Designing a minibinder against a DUF2493 protein

A tryptophan on one of the target's helices is the landmark of this binding site. The target is a DUF2493 domain-containing protein from Pseudomonadota, possibly just one domain of it, and the binder is a helical protein of 84 residues.

Target sequence: MQRRDDAPAPIAPLLPTEAQQRAARLAGGHVVIVTGGRDYQDRERVFAALDKAHARKRITLLVHGCCLDKKTGEMIGADRWAHEWAEARGVKPEPHPANWELWGKSAGPMRNSQMARAGAHGCIAFPGGSGTANMIRNAEHHNIPVWRPFG

Starting binder: SEEFKAEINALFPMALKPIKKQFKKLEKAEGNRKKMKKEYKKARTALIEARQFATQNGISAKTINKATKKYIPLLEKFEKLLKQ

Backbone model:
């Protein structure tokens, strides 16, 4: 809680430990973000694109937005297929679920900003809607190259 | 890009409504320790995350503090109540 100093404190800028954590993450391997539609159903295309990227440079951390179906609570869309790919290939997945209950419409964009800020070497974007477009813009803002294998 | 900065900057004002709602729930929970504990955790998380998000995206400390400083005494009040 930030009340220890003499005034209502502003939130501090990015702390040195955050910068060190980001640098360690990027130095520790090859970090790839996946984004795509919640309704993206082509598992084979996700696997093929990730296999191609993985063969070119071994992916060590596979990051995604952990999109969940509201009715079943199960992971869906491109995030699901990327997560399954990571498990099938022995790559560590890093899911980032959005807090829809607390933040409502802001939850997705806030989660996407945090994913990009954490750092990645690349972003692979499958077809999707406004949430996918938002993730792409966040990746670009943080100088993360974006590959769109299917447009 | 200027469009993206505008998009990000709009998220902080949008977050103020959930924050206000959450602090109203916390105030209504006074006198009920179980409810106070639950709502305090949510209110504290909401305020910290929103302020951190705004700072990370270049919103000025002046703007952030103007919108959120009124909630700090409420957190301190309920933190004290819950520690007893």
């Amino acid at each position: 809680m930030q009340r220890r100093d003499d005034a209502p404190a502003p939130i501090a800028p990015l702390l040195p430990t955050e910068a060190q954590q980001r640098a360690a993450r990027l130095a520790g391997g090859h970090v790839v973000i996946v984004t795509g539609g919640r309704d993206y159903q082509d598992r084979e295309r996700v696997f093929a694109a990730l296999d191609k990227a993985h063969a070119r440079k071994r992916i060590t951390l596979l990051v995604h937005g952990c999109c969940l179906d509201k009715k079943t609570g199960e992971m869906i869309g491109a995030d699901r297929w990327a997560h399954e790919w990571a498990e099938a290939r022995g790559v560590k997945p890093e899911p980032h679920p959005a807090n829809w209950e607390l933040w409502g419409k802001s939850a997705g964009p806030m989660r996407n900003s945090q994913m990009a800020r954490a750092g990645a070497h690349g972003c692979i974007a499958f077809p999707g809607g406004s949430g996918t477009a938002n993730m792409i813009r966040n990746a670009e803002h943080h100088n993360i190259p974006v590959w769109r294998p299917f447009g | 890009s200027e469009e993206f900065k505008a998009e990000i900057n709009a998220l902080f004002p949008m977050a103020l409504k959930p924050i206000k709602k959450q602090f109203k729930k916390l105030e209504k929970a006074e006198g009920n320790r179980k409810k106070m504990k639950k709502e305090y955790k949510k209110a504290r998380t909401a305020l910290i995350e929103a302020r951190q998000f705004a700072t990370q995206n270049g919103i000025s400390a002046k703007t952030i503090n103007k919108a959120t400083k009124k909630y700090i005494p409420l957190l301190e009040k309920f933190e004290k109540l819950l520690k007893q």

That tryptophan, Trp103, meets the binder's first two helices, which also reach target Arg117 and Arg137. Each round introduces mutations into the parent sequence, meaning the best binder so far. All structures and outcomes here are model predictions, untested by experiment.

1. Binder Leu11 rests on target Ser106 and Pro109, and binder Gln56 lies against target Arg117, hydrogen-bonding to it through the backbone. Does L11P+Q56F sacrifice binding strength? Yes, the predicted loss is large, and the model cannot place the binder reliably. Proline lacks the amide hydrogen a helix needs and may distort the first helix, though Q56F could also contribute.

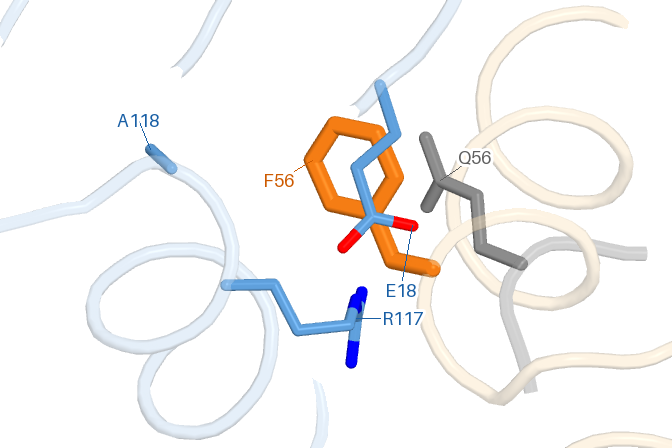
Q56F near target Glu18, Arg117 and Ala118, with the old side chain in gray, the new one in orange and target residues in blue. Only one of the repeated predictions is pictured each time, with dashes for its possible hydrogen bonds; the description keeps to bonds found in a majority of the models.

2. Binder Arg51 hydrogen-bonds to the backbone of target Ala9 and touches target Ile11, which binder Ile48 only grazes; binder Arg44 has no steady partner. How does R44M+I48L+R51W fare against the parent sequence? It is predicted to fare far worse, with no dependable binding position. Tryptophan may be unable to reproduce arginine's bond to the target backbone, but the three mutations cannot be separated.

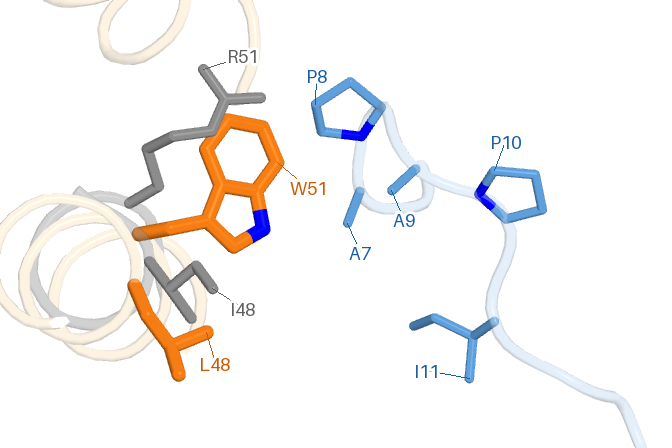
R51W and I48L beside the target stretch from Ala7 to Ile11.

3. Binder Leu11 sits against target Ser106 and Pro109, and binder Ile19 against target Trp103. Does L11P+I19L strengthen or weaken the complex? It weakens the modelled complex greatly, leaving its arrangement uncertain. A second setback involving Pro11 suggests that the proline is responsible.

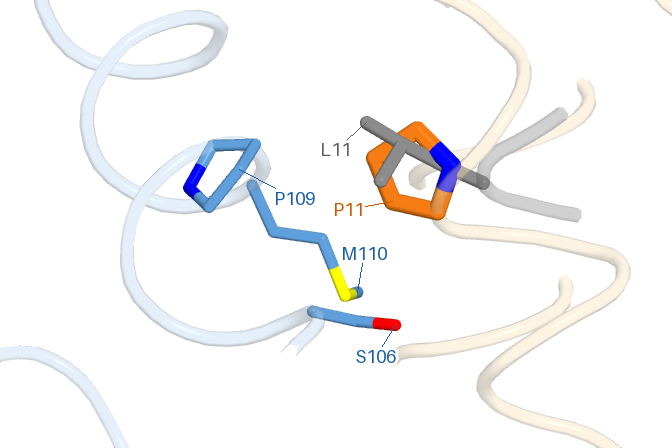
L11P near target Ser106, Pro109 and Met110.

4. Binder Phe4 nestles against target Arg137, Asn138 and His141, binder Ile19 touches target Trp103, and binder Gln52 makes no lasting contact. Would F4K+I19L+Q52A likely compromise the binder's hold? Yes, severely, according to the prediction, which finds no convincing fit. F4K is a plausible cause, since it replaces a flat ring with a positive charge near an arginine.

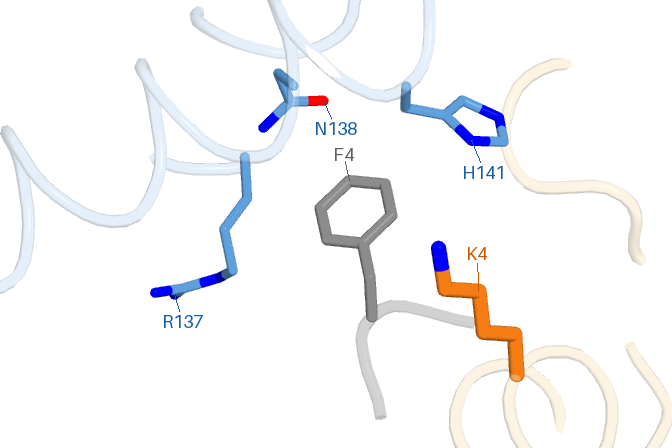
F4K near target Arg137, Asn138 and His141, with the variant laid onto the earlier design's pose.

5. Binder Arg44 has no regular contact with the target, and binder Asn65 just brushes target Pro8 and Ala9. Does R44F+N65F cost binding strength? Yes, predicted strength falls sharply, and the binder's placement becomes unreliable. The sparse original contacts do not explain so large an effect.

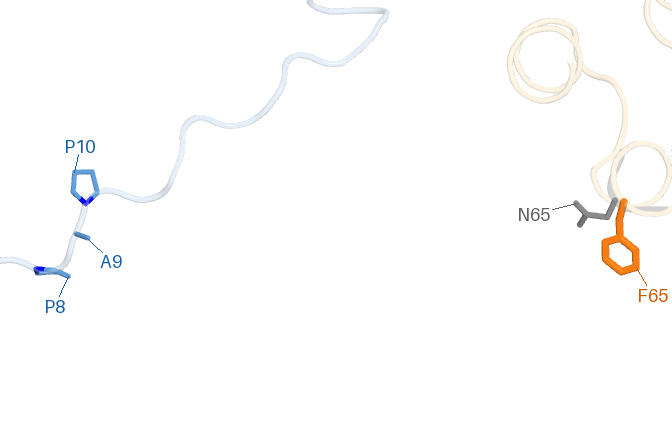
N65F near target Pro8, Ala9 and Pro10.

6. Binder Ile19 touches target Trp103, and binder Ala46 touches both Leu102 and Trp103 of the target. How does I19L+A46M compare with the parent sequence? It fares better in the prediction and becomes the new parent sequence. Met46 keeps alanine's partners, Leu19 has no steady contact, and binder Lys42 now leans on target Leu102. The long, flexible methionine probably covers this hydrophobic patch more fully, although neither mutation is tried alone. The result also makes I19L a less likely culprit in rounds 3 and 4.

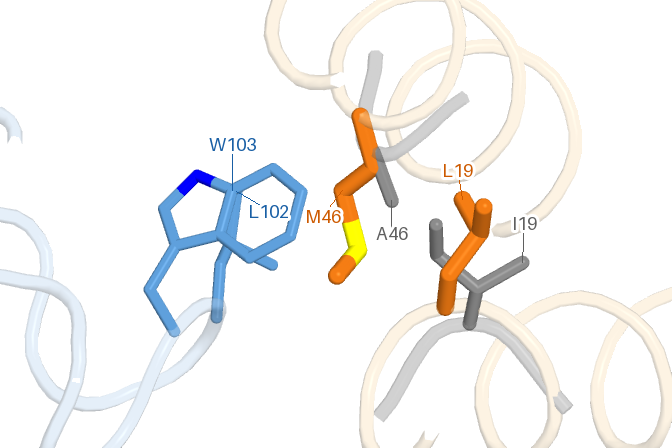
A46M and I19L beside target Leu102 and Trp103.

7. Binder Glu7 forms a hydrogen bond with target Asn134 and a salt bridge with target Arg137, while binder Met46 covers target Leu102 and Trp103. Does E7Q+M46P strengthen or weaken the complex? The model has it much weaker and settles on no clear arrangement. Either mutation could account for this: glutamine lacks the charge for the salt bridge, and proline may kink the second helix.

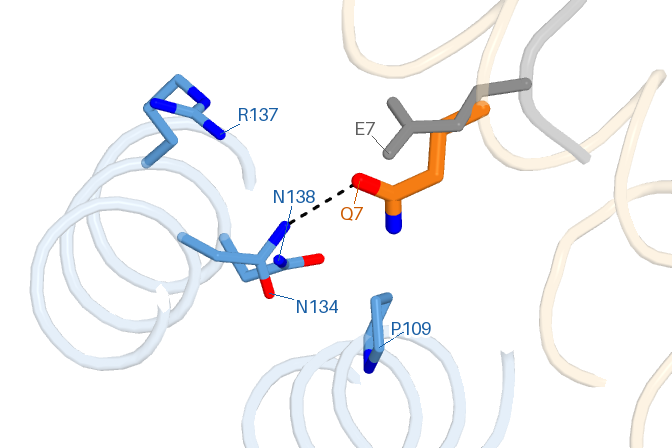
E7Q near target Pro109, Asn134, Arg137 and Asn138.

8. Binder Glu7 bonds to target Asn134 and Arg137, binder Glu49 hydrogen-bonds to target Trp103, and binder Ile72 has no steady partner. Would E7M+E49L+I72Y likely loosen the hold? Yes, it is expected to loosen greatly, and no trustworthy complex emerges. Methionine and leucine cannot replace the glutamates' polar bonds, which may explain the loss, though Tyr72 cannot be ruled out.

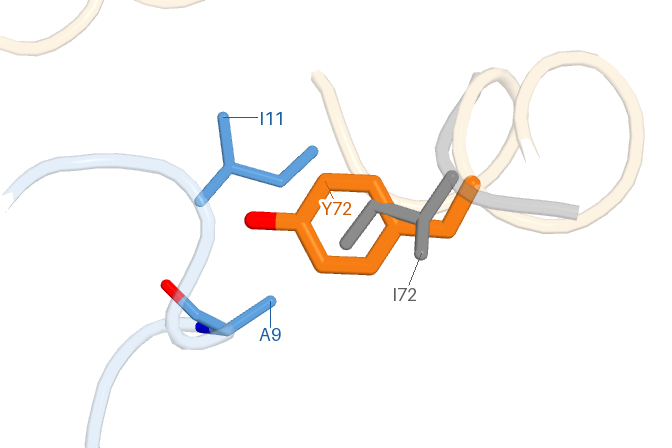
I72Y near target Ala9 and Ile11, with the variant laid onto the earlier design's pose.

9. Binder Phe4 lies against target Arg137, Asn138 and His141, binder Leu47 against target Ile11, and binder Phe53 against target Met110. Does F4Y+L47I+F53Q sacrifice binding strength? Yes, a great deal in the prediction, with the binder's position left in doubt. Glutamine removes a hydrophobic ring, tyrosine adds a hydroxyl to accommodate, and isoleucine suits helices less well than leucine; any of these might matter.

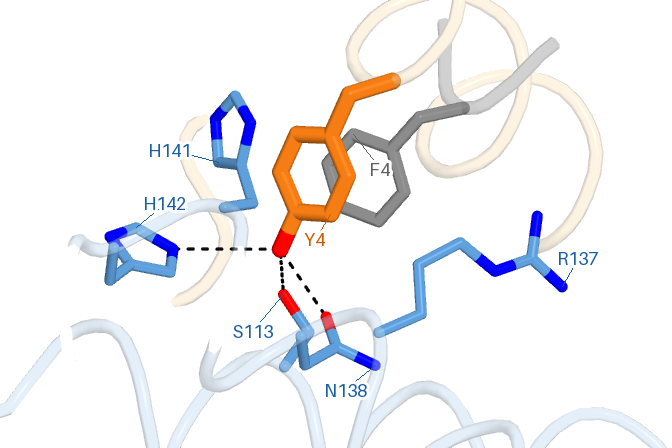
F4Y among target Ser113, Arg137, Asn138, His141 and His142.

10. Binder Leu11 contacts target Ser106 and Pro109, and binder Gln56 now hydrogen-bonds to target Glu18 as well as holding target Arg117. How does L11K+Q56L fare? Far worse than the parent sequence, the model predicts, and it cannot dock the binder with confidence. Lysine may bury a charge at a hydrophobic contact, while leucine's side chain cannot hydrogen-bond to Glu18.

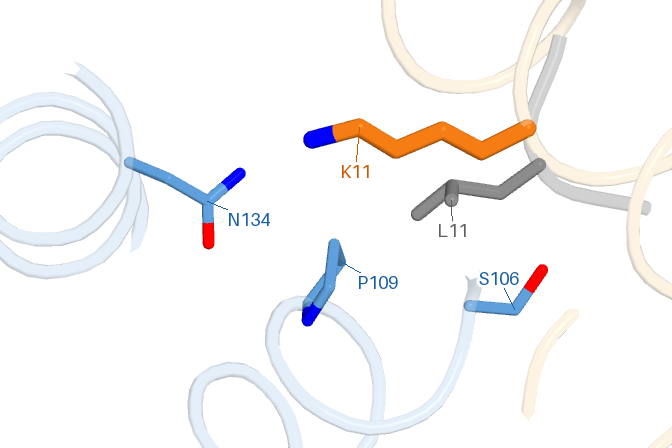
L11K near target Ser106, Pro109 and Asn134.

11. Binder Met14 touches target Lys105, and binder Gln56 engages target Glu18 and Arg117. Does M14D+Q56D strengthen or weaken the complex? Neither, as the predicted result is about the same, so the parent sequence stays. Asp14 forms a salt bridge with Lys105 and Asp56 with Arg117, but the binder shifts, position 56 loses its hydrogen bonds, and binder Leu11 leaves target Ser106. Gains and losses seem to cancel.

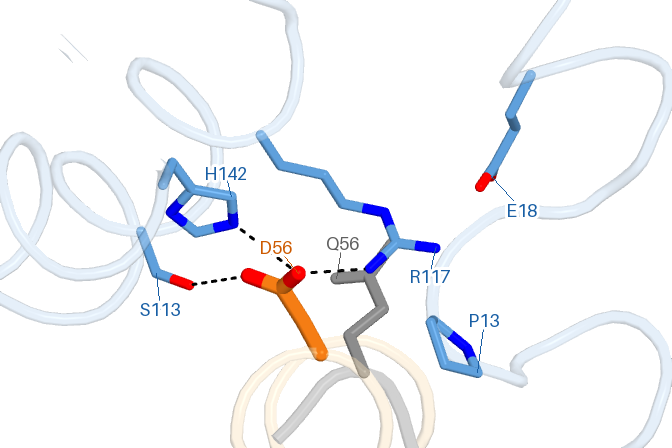
Q56D with target Glu18, Ser113 and Arg117 nearby.

12. Binder Ile48 rests on target Ile11, while binder Asn65 now has no steady contact. Would I48F+N65D likely compromise the hold? Unlikely; the computed hold stays about the same, and the mutations are not kept. The binder shifts, and neither new residue touches the target consistently, suggesting that the contact at position 48 is dispensable.

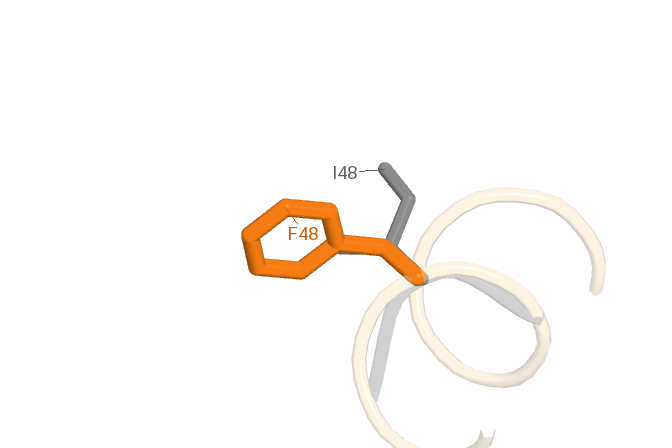
I48F with the old binder laid onto the new pose, and no target residue close enough to be drawn.

13. Binder Ala15 touches target Trp103, and binder Ile72 has no regular partner. Does A15M+I72E sacrifice binding strength? No, predicted strength improves greatly, and both mutations enter the parent sequence. Met15 reaches target Met110 as well as Trp103, the binder shifts, and its Gln56 gains a hydrogen bond to target Gln114. Glu72 makes no steady contact, so methionine filling hydrophobic space is the likelier explanation.

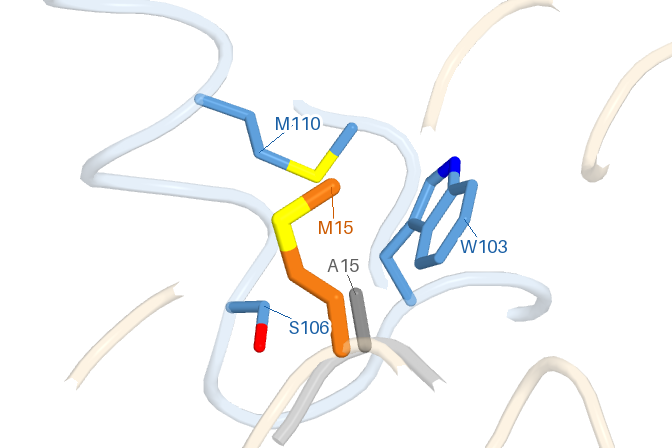
A15M beside target Trp103, Ser106 and Met110.

14. Binder Phe4 meets target Arg137, Asn138 and His141, binder Glu7 bonds to target Asn134 and Arg137, and binder Glu30, in a loop, has no steady partner. How does F4D+E7D+E30M compare with the parent sequence? It is predicted to fare worse. Asp7 preserves glutamate's bonds and Met30 stays clear, but Asp4 retains only Arg137 and sits near the like charge of target Glu140. Losing the ring probably outweighs new contacts from binder Ile8 to target His141 and binder Leu11 to target Met110.

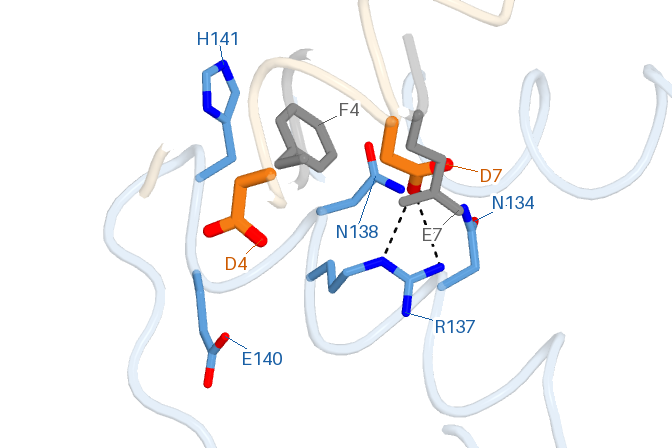
F4D and E7D near target Asn134, Arg137, Asn138, Glu140 and His141.

15. Binder Ala50 only grazes target Trp103, and binder Pro13 and Thr55 make no lasting contact. Does P13K+A50L+T55S strengthen or weaken the complex? It strengthens the modelled complex, and all three mutations are carried forward. Leu50 settles against Trp103, while Lys13 and Ser55 stay off the target. The added contact may help, but so may removing a proline from the first helix, and the credit cannot be assigned.

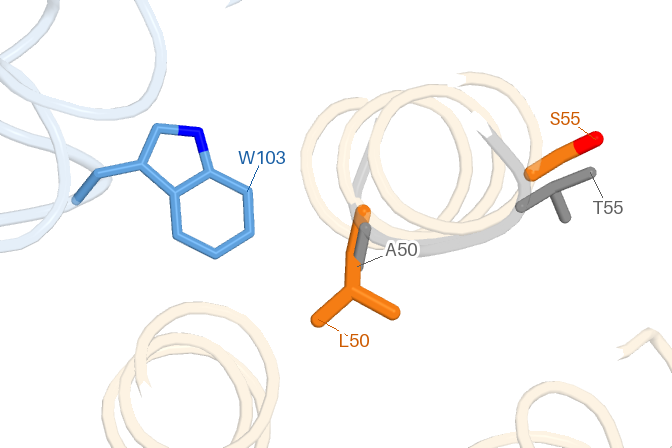
A50L and T55S, with target Trp103.

16. Binder Leu11 rests on target Ser106 and Pro109, and binder Glu49 hydrogen-bonds to target Trp103. Would L11A+E49Y likely compromise the hold? Yes, the predicted hold is far weaker. Ala11 scarcely reaches its partners, Tyr49 touches Trp103 without the hydrogen bond, and binder Lys42 loses target Glu101 and Leu102. New contacts, including a salt bridge from binder Glu3 to target Arg137, do not appear to compensate. Both mutations remain suspect.

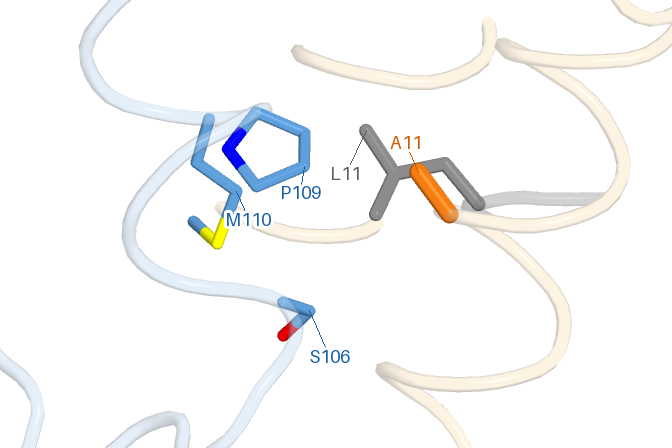
L11A near target Ser106, Pro109 and Met110.

17. Binder Lys42 forms a salt bridge with target Glu101 and touches target Leu102, while binder Leu50 lies on target Trp103. Does K42H+L50F sacrifice binding strength? No, predicted strength is roughly preserved, and the parent sequence stands. His42 keeps Leu102 but loses the salt bridge, and Phe50 still contacts Trp103. The bridge may contribute little, unless the larger ring offsets its loss.

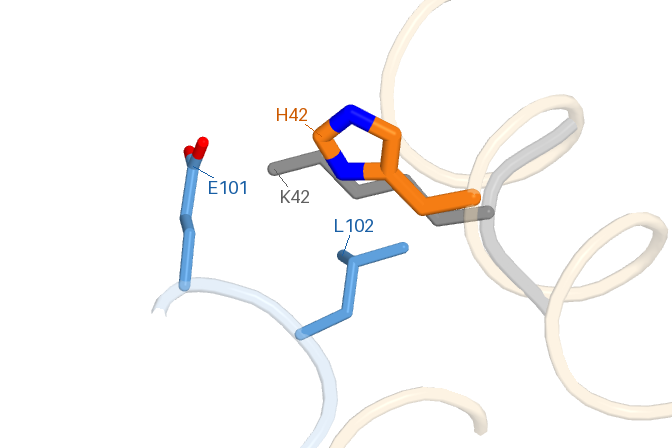
K42H beside target Glu101 and Leu102.

18. Binder Leu50 contacts target Trp103, and binder Glu72 has no steady partner. How does L50A+E72I, which restores two starting residues, fare against the parent sequence? About equally in the prediction, so it is not adopted. Ala50 only skims Trp103, and Ile72 stays off the target. Unless the two effects cancel, this points to Met15 as the source of the gain in round 13, and to P13K or T55S in round 15.

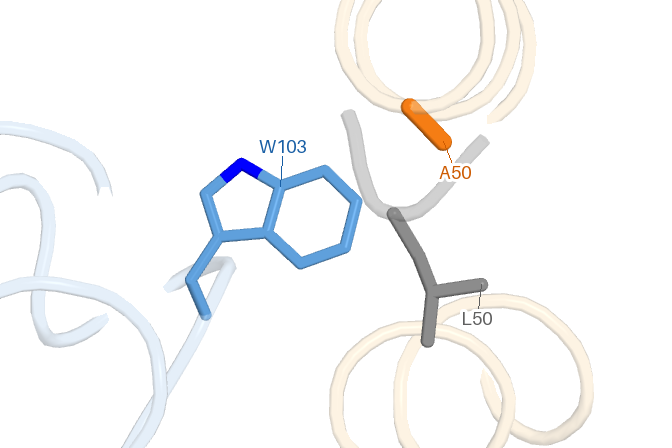
L50A beside target Trp103.

The best design is the one from round 15, carrying P13K+A15M+I19L+A46M+A50L+T55S+I72E. It is predicted to bind far better than the starting design, with a confidently modelled interface.

Final binder: SEEFKAEINALFKMMLKPLKKQFKKLEKAEGNRKKMKKEYKKARTMLIELRQFASQNGISAKTINKATKKYEPLLEKFEKLLKQ

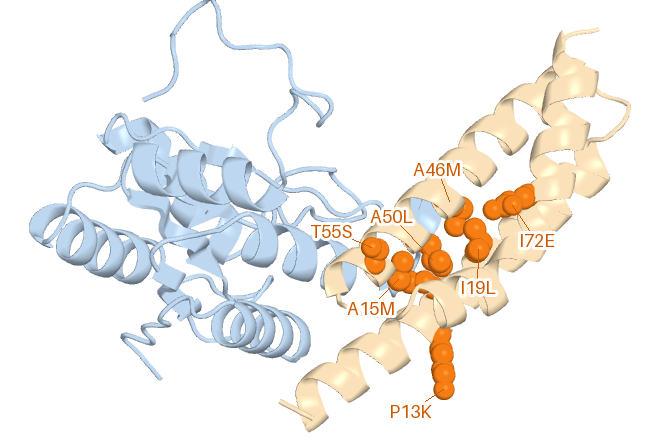
The whole final complex, with the target in pale blue, the binder in pale orange and side chains that differ from the start as orange spheres.

What does this target want from a binder? The predictions favor hydrophobic cover around target Trp103, with methionine at binder position 15 reaching toward target Met110 and methionine at 46 extending over target Leu102. Position 50 appears to tolerate alanine, leucine or phenylalanine. They also favor keeping binder Phe4 against target Arg137, Asn138 and His141, an acidic residue at 7 for target Asn134 and Arg137, and Leu11 against target Ser106 and Pro109. On the second helix, the favored design retains Glu49 to hydrogen-bond with target Trp103, Phe53 against target Ser113, and a polar residue at 56 beside target Arg117.

The predictions argue against introducing proline into the contact helices, placing a charge at binder position 4 or 11, shrinking Leu11, or replacing Glu7 and Glu49 with uncharged side chains. Extra salt bridges bring no clear predicted gain. Because every round combines mutations, each of these preferences is an inference.